Researcher: The target is a response regulator receiver protein from Burkholderiaceae.

Its sequence is: MSTPDSPQQPQQPLKVFVVEDSLLVRERLAARIEPPAGAARVVGEAEDVETALRGISESTPEAVIVDLRLTDSHGIDLLHALRNRTDEIVTIVLTNYSSQVFREASIIAGADYFFDKTTEFDLAMDTIARLAREKQDGLGR

The starting minibinder is: SNPGPRYIYSRREAYQILELLVHIFRFLFAPLGDFGRRQMKKADKWFDRQFAKADRKGHLTNEEIEEAERKFSEHMKIIKENR

The two are predicted to dock like this:
């Protein structure tokens, strides 16, 4: 692993909150989202919806990554709760439950993006990278 | 999901998928009052039979899971038409 290093991080990096009950997946996400591989920041993590809502309120993220199936929670409930807020949080579903019915249900519940955790992980990371760049360019929404 | 035509879902895997479908179904139909309650009752009976099948067989096939997803999709059309 060579340079570049931390001093080239963007000013006020995109804030990302991760809702995922697998430690391995959370570690993989953080490694891709944060420097040196990425240009965003993981501002919090949660393993269930109730904890996620509190953490999101405290850390005010600009994007949330959420799995549909959590140990004792359903990520679709988080999508719905976030849709009812006035802040504009980009919601990204990243899940192994990716058949068309789950994609459609997630969109109805308010998801902005939907990716299969196994086959579309890189696409999800590309989306985070684009949102991070758009924030720096003043085009982020 | 993306499994091939001959994939078998263990009882546990089948339960995870069926429980997620039922939860989403209830989430989407609960706000619809008496109409939603009737749809949930019909869906509950059908899904209860799928849970029982998984218990009896110890698994569900890909085709059985696809049928559950098709059943759910029929009800999703009703939601889309009323939105």
């Amino acid at each position: 692993m060579s340079t570049p290093d931390s001093p080239q991080q963007p000013q006020q990096p995109l804030k990302v909150f991760v809702v995922e009950d697998s430690l391995l997946v959370r570690e993989r996400l953080a490694a891709r989202i944060e420097p040196p591989a990425g240009a965003a920041r993981v501002v919090g993590e949660a393993e269930d919806v109730e904890t996620a809502l509190r953490g999101i309120s405290e850390s005010t993220p600009e994007a949330v990554i959420v799995d549909l199936r959590l140990t004792d929670s359903h990520g679709i409930d988080l999508l719905h709760a976030l849709r009812n807020r006035t802040d504009e949080i980009v919601t990204i579903v990243l899940t192994n439950y990716s058949s068309q019915v789950f994609r459609e249900a997630s969109i109805i519940a308010g998801a902005d993006y939907f990716f299969d955790k196994t086959t579309e992980f890189d696409l999800a990371m590309d989306t985070i990278a684009r949102l991070a760049r758009e924030k720096q360019d003043g085009l982020g929404r | 999901s993306n499994p091939g035509p001959r994939y078998i879902y263990s009882r546990r895997e089948a339960y995870q998928i069926l429980e997620l479908l039922v939860h989403i179904f209830r989430f989407l139909f609960a706000p619809l009052g008496d109409f939603g309650r009737r749809q949930m009752k019909k869906a509950d009976k059908w899904f209860d039979r799928q849970f029982a099948k998984a218990d009896r067989k110890g698994h569900l096939t890909n085709e059985e899971i696809e049928e559950a997803e098709r059943k759910f999709s029929e009800h999703m059309k009703i939601i889309k038409e009323n939105r």

Where do they meet?

Modeller: The binder's first and third helices cover target helices and loops, where nonpolar I76, Y97, V101, F102, A105 and I108 lie beside charged R69, D77 and E104. All structures and outcomes are computed, not measured, with binding judged by how a prediction model scores each interface.

Researcher: What do the binder mutations F27->V + M76->L do?

Modeller: Predicted binding is much stronger, making this variant the running best. On helix 1, V27 keeps phenylalanine's contact with target H80 and adds I76. On helix 3, position 76 shifts from target E104 and I108 to A105. Binder L28 also gains target A105 and I108, so the shorter side chains may let the helices settle closer, though neither mutation can be credited alone.

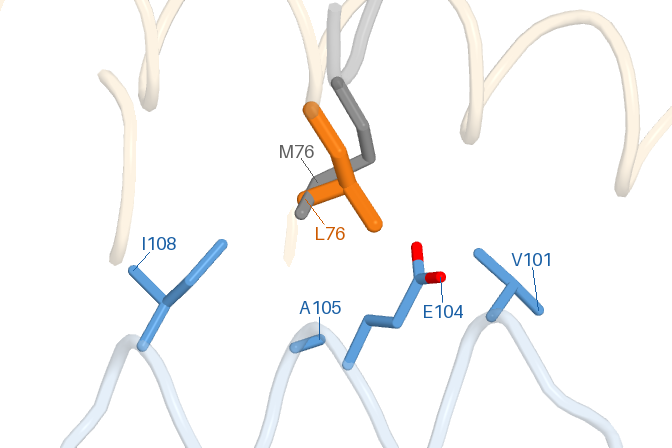
M76->L is shown with the old side chain gray, the new one orange, and target V101, E104, A105 and I108 blue. Throughout, dashed lines are the polar contacts of just the one model drawn; the text counts only contacts that most of the models share.

Researcher: Building on that, what about E19->V + L28->S in helix 1?

Modeller: Predicted affinity falls sharply. Valine gives up E19's salt bridge to target R69, while serine loses L28's hold on target A105, I108 and A109. Either loss could matter, and the running best stands.

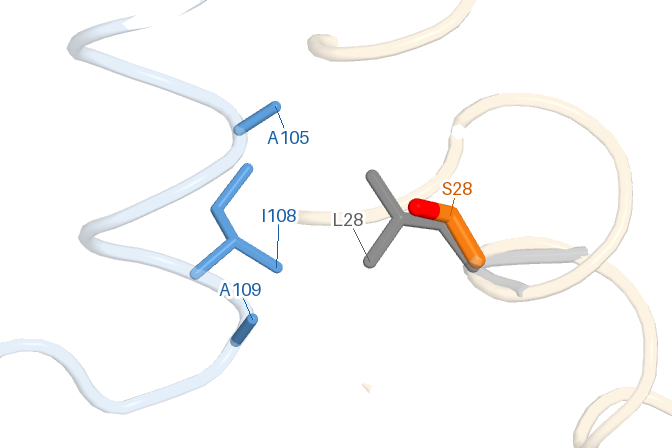
L28->S appears beside target A105, I108 and A109.

Researcher: And I17->H + H23->L, on the same helix?

Modeller: That variant is far inferior by the score. Position 17 moves from target Y97 to F102, and leucine cannot reproduce H23's hydrogen bond to target D77. That acidic residue may need a polar partner.

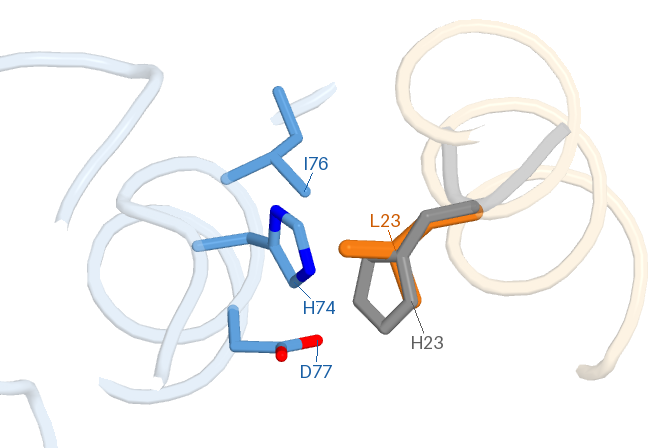
H23->L is drawn with target H74, I76 and D77.

Researcher: How does I24->S + V27->Y fare?

Modeller: It is expected to hurt badly. I24 rests against target I76 and F102, whereas serine only grazes I76. Tyrosine keeps target H80 but trades I76 for D77, so both mutations plausibly thin the nonpolar cover that helix 1 provides.

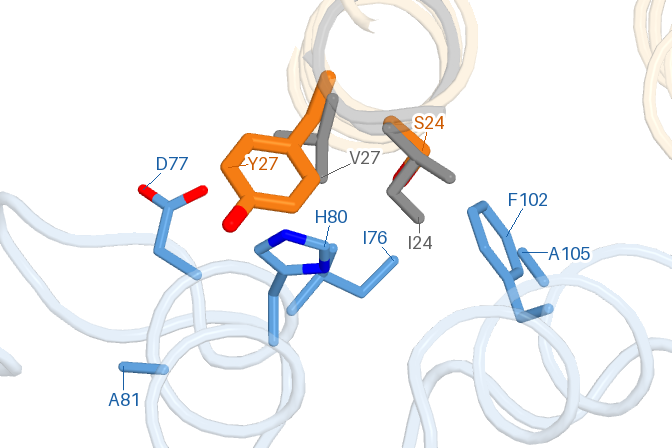
I24->S + V27->Y is shown with target I76, D77, H80 and F102.

Researcher: What about L20->Q + L21->D?

Modeller: Predicted binding is far weaker. Between them, these helix 1 leucines cover target L68, Y97, V101 and F102. Burying polar groups there is probably costly, but the variant cannot be placed reliably, so its contacts are unknown.

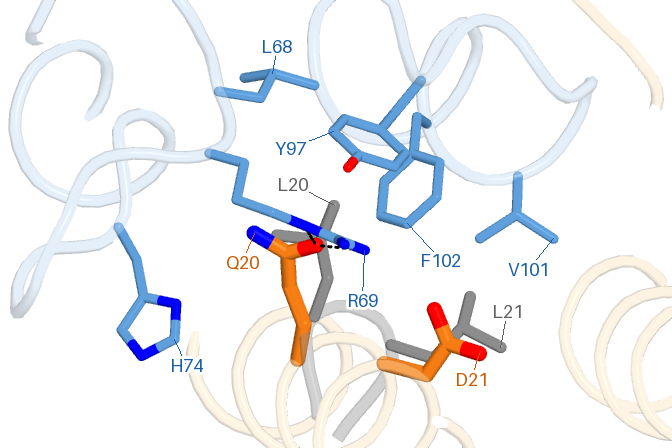
L20->Q + L21->D appears with target L68, Y97, V101 and F102.

Researcher: And Q16->Y + I24->E?

Modeller: Predicted affinity drops steeply. On helix 1, tyrosine moves position 16's hydrogen bond from target Y97 to R69. Glutamate still meets target I76 and F102, as I24 does, which suggests a penalty for holding a charge against nonpolar surface.

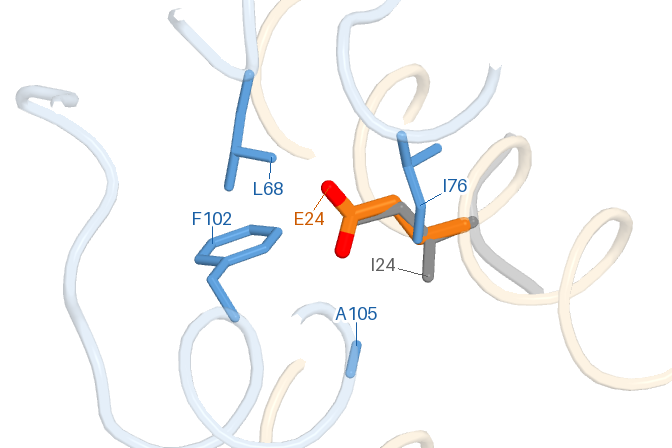
I24->E is drawn among target L68, I76, F102 and A105.

Researcher: What happens with I17->T + R38->E?

Modeller: Predicted binding is about the same, so neither is kept. Position 17 exchanges target Y97 for F102, while position 38, on helix 2, has no lasting target contact with either charge.

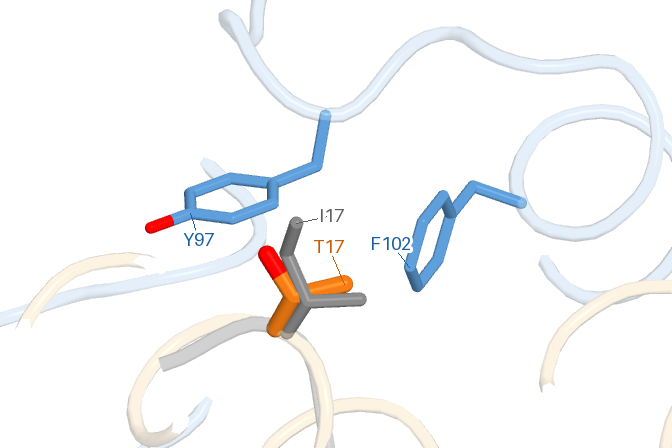
I17->T is shown beside target Y97 and F102.

Researcher: How about E69->V + R83->M in the binder?

Modeller: By the score, it is much inferior. Valine on helix 3 still touches target V101 but loses glutamate's hydrogen bond to target S99, a possible cause. The binder's last residue, previously free, now reaches target I108, while binder I17 and L21 each lose some contact.

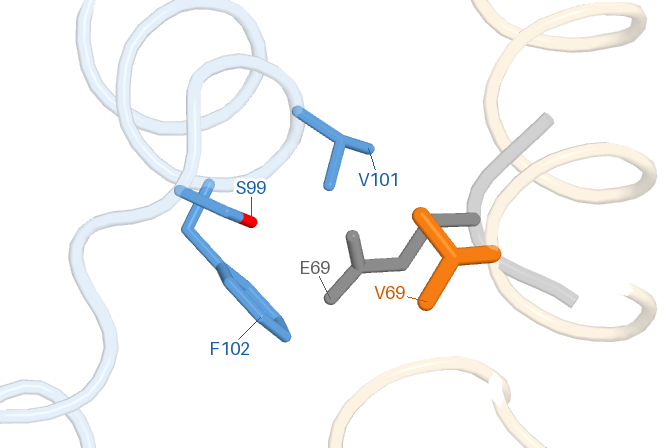
E69->V appears with target S99, V101 and F102.

Researcher: And L20->V + V27->N?

Modeller: Modelled binding is much weaker. V20 retains target Y97 and F102 but swaps L68 for R69. N27 hydrogen-bonds to target D77 instead of lying against I76 and H80. The new bond apparently cannot make up for the altered packing.

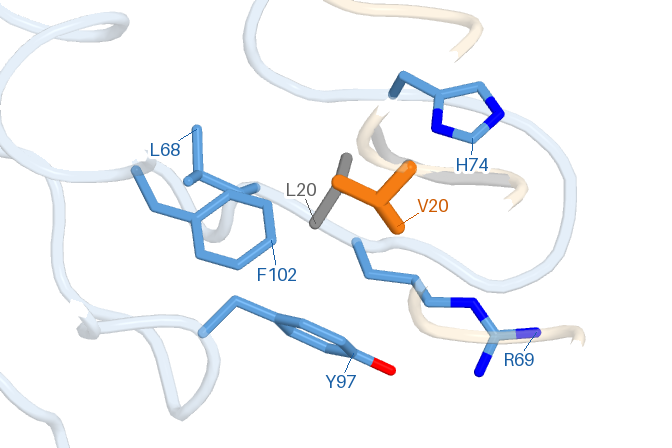
L20->V is drawn with target L68, R69, Y97 and F102.

Researcher: What does R6->G + L21->M do?

Modeller: Predicted affinity rises, and this becomes the running best. M21 keeps leucine's contact with target F102 but not V101, and loop position 6 makes no stable contact either way. Elsewhere, binder S1 gains backbone hydrogen bonds to target S98 and D116, and binder F72 reaches target A105. Glycine's flexibility may help the loop approach, but the two mutations' effects cannot be separated.

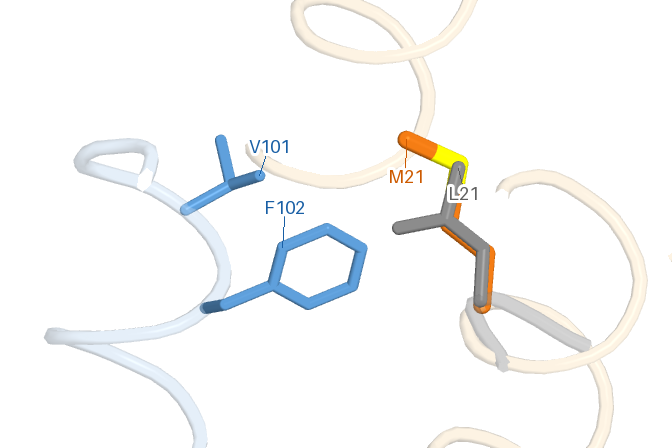
L21->M is shown beside target V101 and F102.

Researcher: From there, what about Q16->H + F72->L?

Modeller: The pair is expected to hurt. Histidine hydrogen-bonds to target R69 where glutamine bonds to Y97. On helix 3, leucine keeps target V101 but loses A105, perhaps lacking the reach of the aromatic ring.

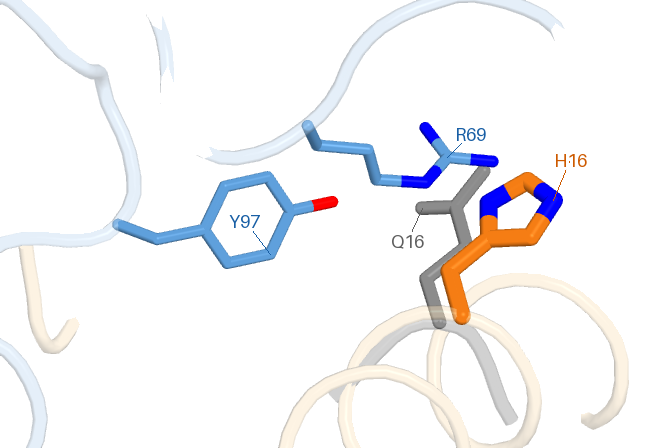
Q16->H appears with target R69 and Y97.

Researcher: And S1->Q + L20->R?

Modeller: Computed affinity falls a long way. Position 1 trades its bonds to target S98 and D116 for a backbone bond to N96. Arginine keeps target Y97 and F102 and bonds to H74 and the L68 backbone, but binder Q16 and I17 lose their contacts. The long, charged side chain may be displacing its neighbours.

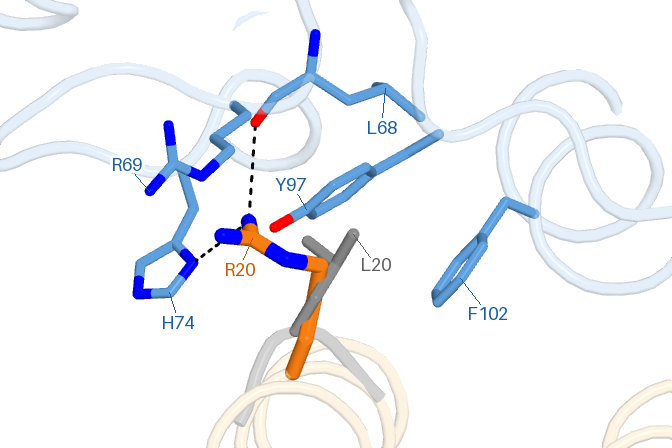
L20->R is drawn among target L68, R69, H74, Y97 and F102.

Researcher: How does Q16->E + R70->E compare?

Modeller: It is roughly level by the score. Glutamate preserves Q16's contacts with target R69 and Y97, adding a backbone hydrogen bond to R69. Position 70, on helix 3, stays outside the interface.

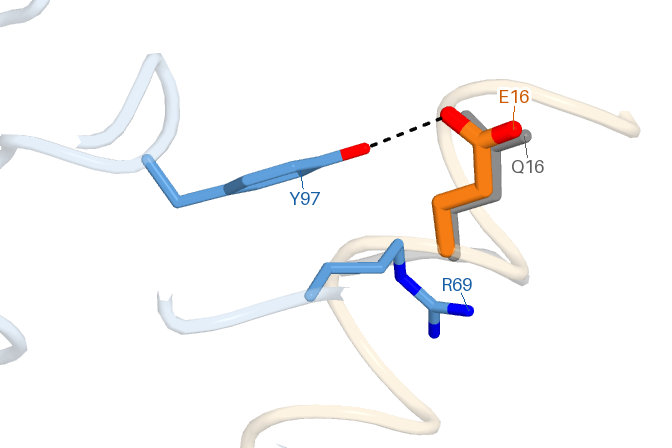
Q16->E is shown with target R69 and Y97.

Researcher: What about Q16->H + I79->L?

Modeller: Predicted binding hardly changes. Histidine touches target R69 and Y97 without glutamine's hydrogen bond, and L79 on helix 3 meets target I108 more fully than isoleucine does. This hints that F72->L is the costly half of the earlier histidine variant.

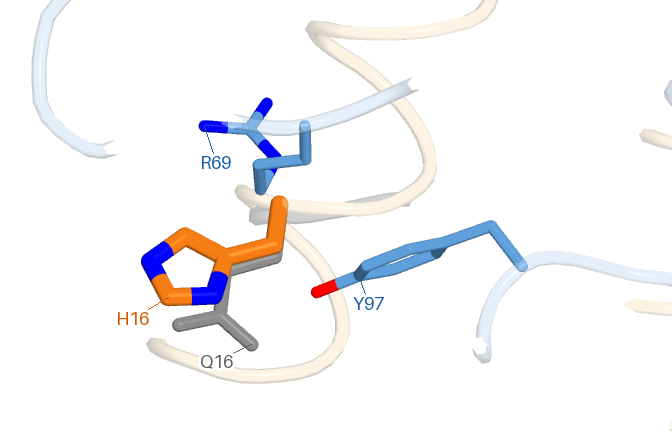
Q16->H is drawn beside target R69 and Y97.

Researcher: And L20->I + E69->R?

Modeller: Expected affinity falls heavily. Isoleucine retains target Y97 and F102 and adds target R69, though its branching may fit less well. The binder's new arginine touches target S99 and V101 but lacks glutamate's hydrogen bond to S99, a loss shared with E69->V.

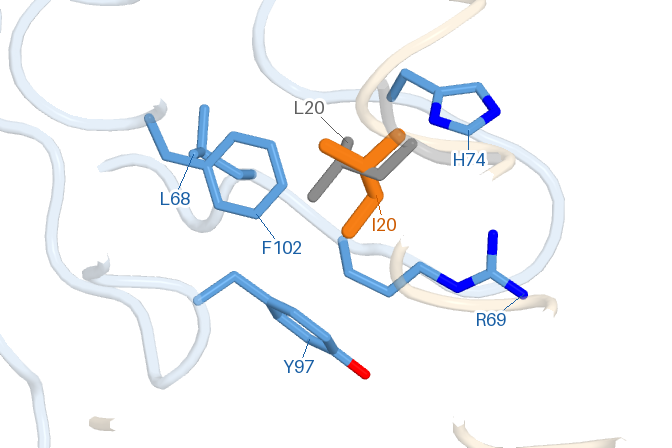
L20->I appears among target L68, R69, Y97 and F102.

Researcher: What comes of Q16->E + K80->E?

Modeller: Predicted affinity holds about steady. E16 again keeps the hydrogen bond to target Y97. Binder position 80, on helix 3, leans on target I108 with either charge, presumably through the side chain's hydrocarbon portion.

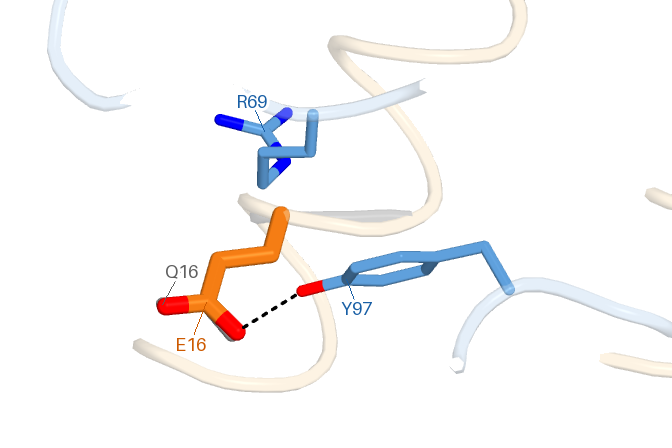
Q16->E is drawn with target R69 and Y97.

Researcher: How about L76->M + K80->Y?

Modeller: Predicted binding is weaker. In the running best, L76 spans target V101, E104, A105 and I108, while methionine holds only A105 and I108. Tyrosine touches target I108 as lysine does, but binder L28 loses that contact. Leucine seems the better shape at binder position 76, though tyrosine may contribute.

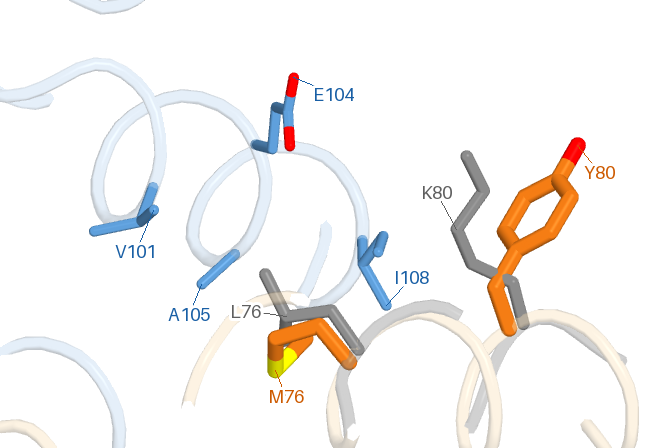
L76->M + K80->Y is shown with target V101, E104, A105 and I108.

Researcher: And Q16->M + L28->V?

Modeller: That is expected to hurt considerably. Methionine stays with target R69 but drops the bond to Y97. Valine keeps target I108 while losing leucine's contacts with A105 and A109. Since other variants tolerate changes at position 16, the shortening at 28 is the likelier cause.

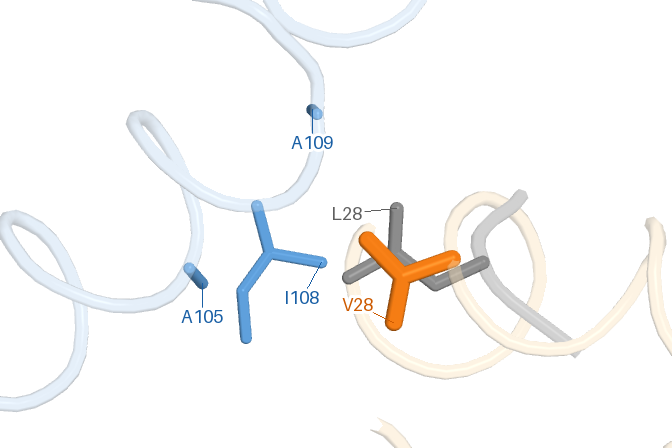
L28->V appears beside target A105, I108 and A109.

Researcher: What does Q16->E + K41->R do?

Modeller: Modelled binding is essentially unchanged, and the running best stays. E16 maintains glutamine's contacts with target R69 and Y97, and position 41 on helix 2 remains unengaged. Binder F72 picks up target F102 without evident benefit.

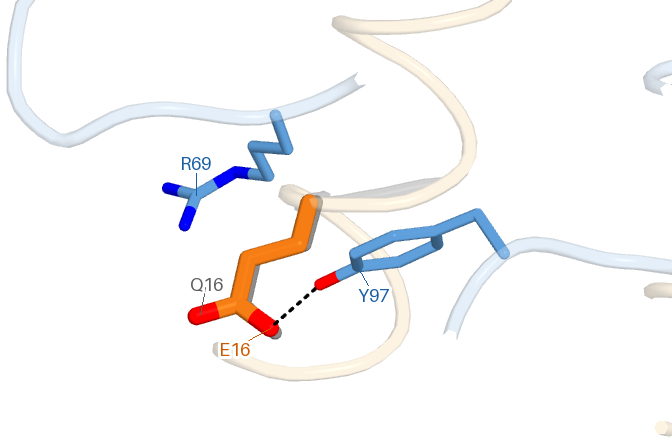
Q16->E is shown beside target R69 and Y97.

Researcher: Which variant ranks highest overall?

Modeller: The one carrying R6->G + L21->M + F27->V + M76->L. Its interface is confidently modelled, and its predicted binding is far stronger than the starting design's.

Its sequence is: SNPGPGYIYSRREAYQILELMVHIFRVLFAPLGDFGRRQMKKADKWFDRQFAKADRKGHLTNEEIEEAERKFSEHLKIIKENR

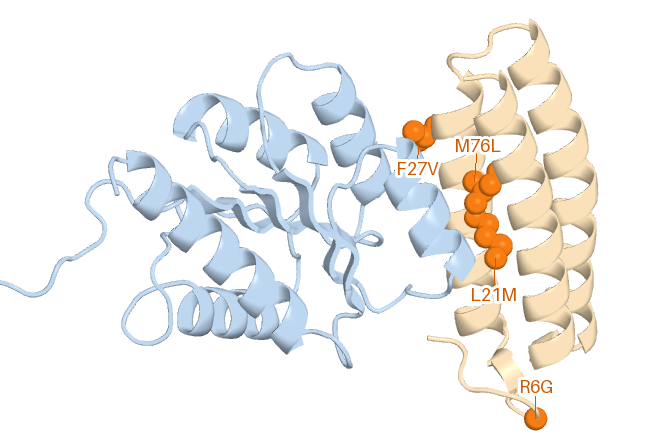
The whole complex shows the target in pale blue and the binder in pale orange, with side chains that differ from the start as orange spheres.

Researcher: So what does this target want from a binder?

Modeller: The predictions favor a closely fitted nonpolar core, although paired mutations leave each residue's share uncertain. On helix 1, that means leucine at 20 against target Y97 and F102, methionine or leucine at 21, isoleucine at 24 and compact valine at 27 around target I76, and leucine at 28 reaching target A105, I108 and A109. On helix 3, they favor F72 and L76 over target V101 and A105.

Around that core, they favor hydrogen bonds from binder H23 to target D77 and from binder E69 to target S99, and possibly E19's salt bridge and a flexible N-terminal loop. Binder position 16 accepts glutamine or glutamate, and the mutations at 38, 41 and 70 appear to matter little. The predictions argue against polar or charged side chains in the core, against shortening or reshaping L20 and L28, and against giving up nonpolar packing for a new hydrogen bond.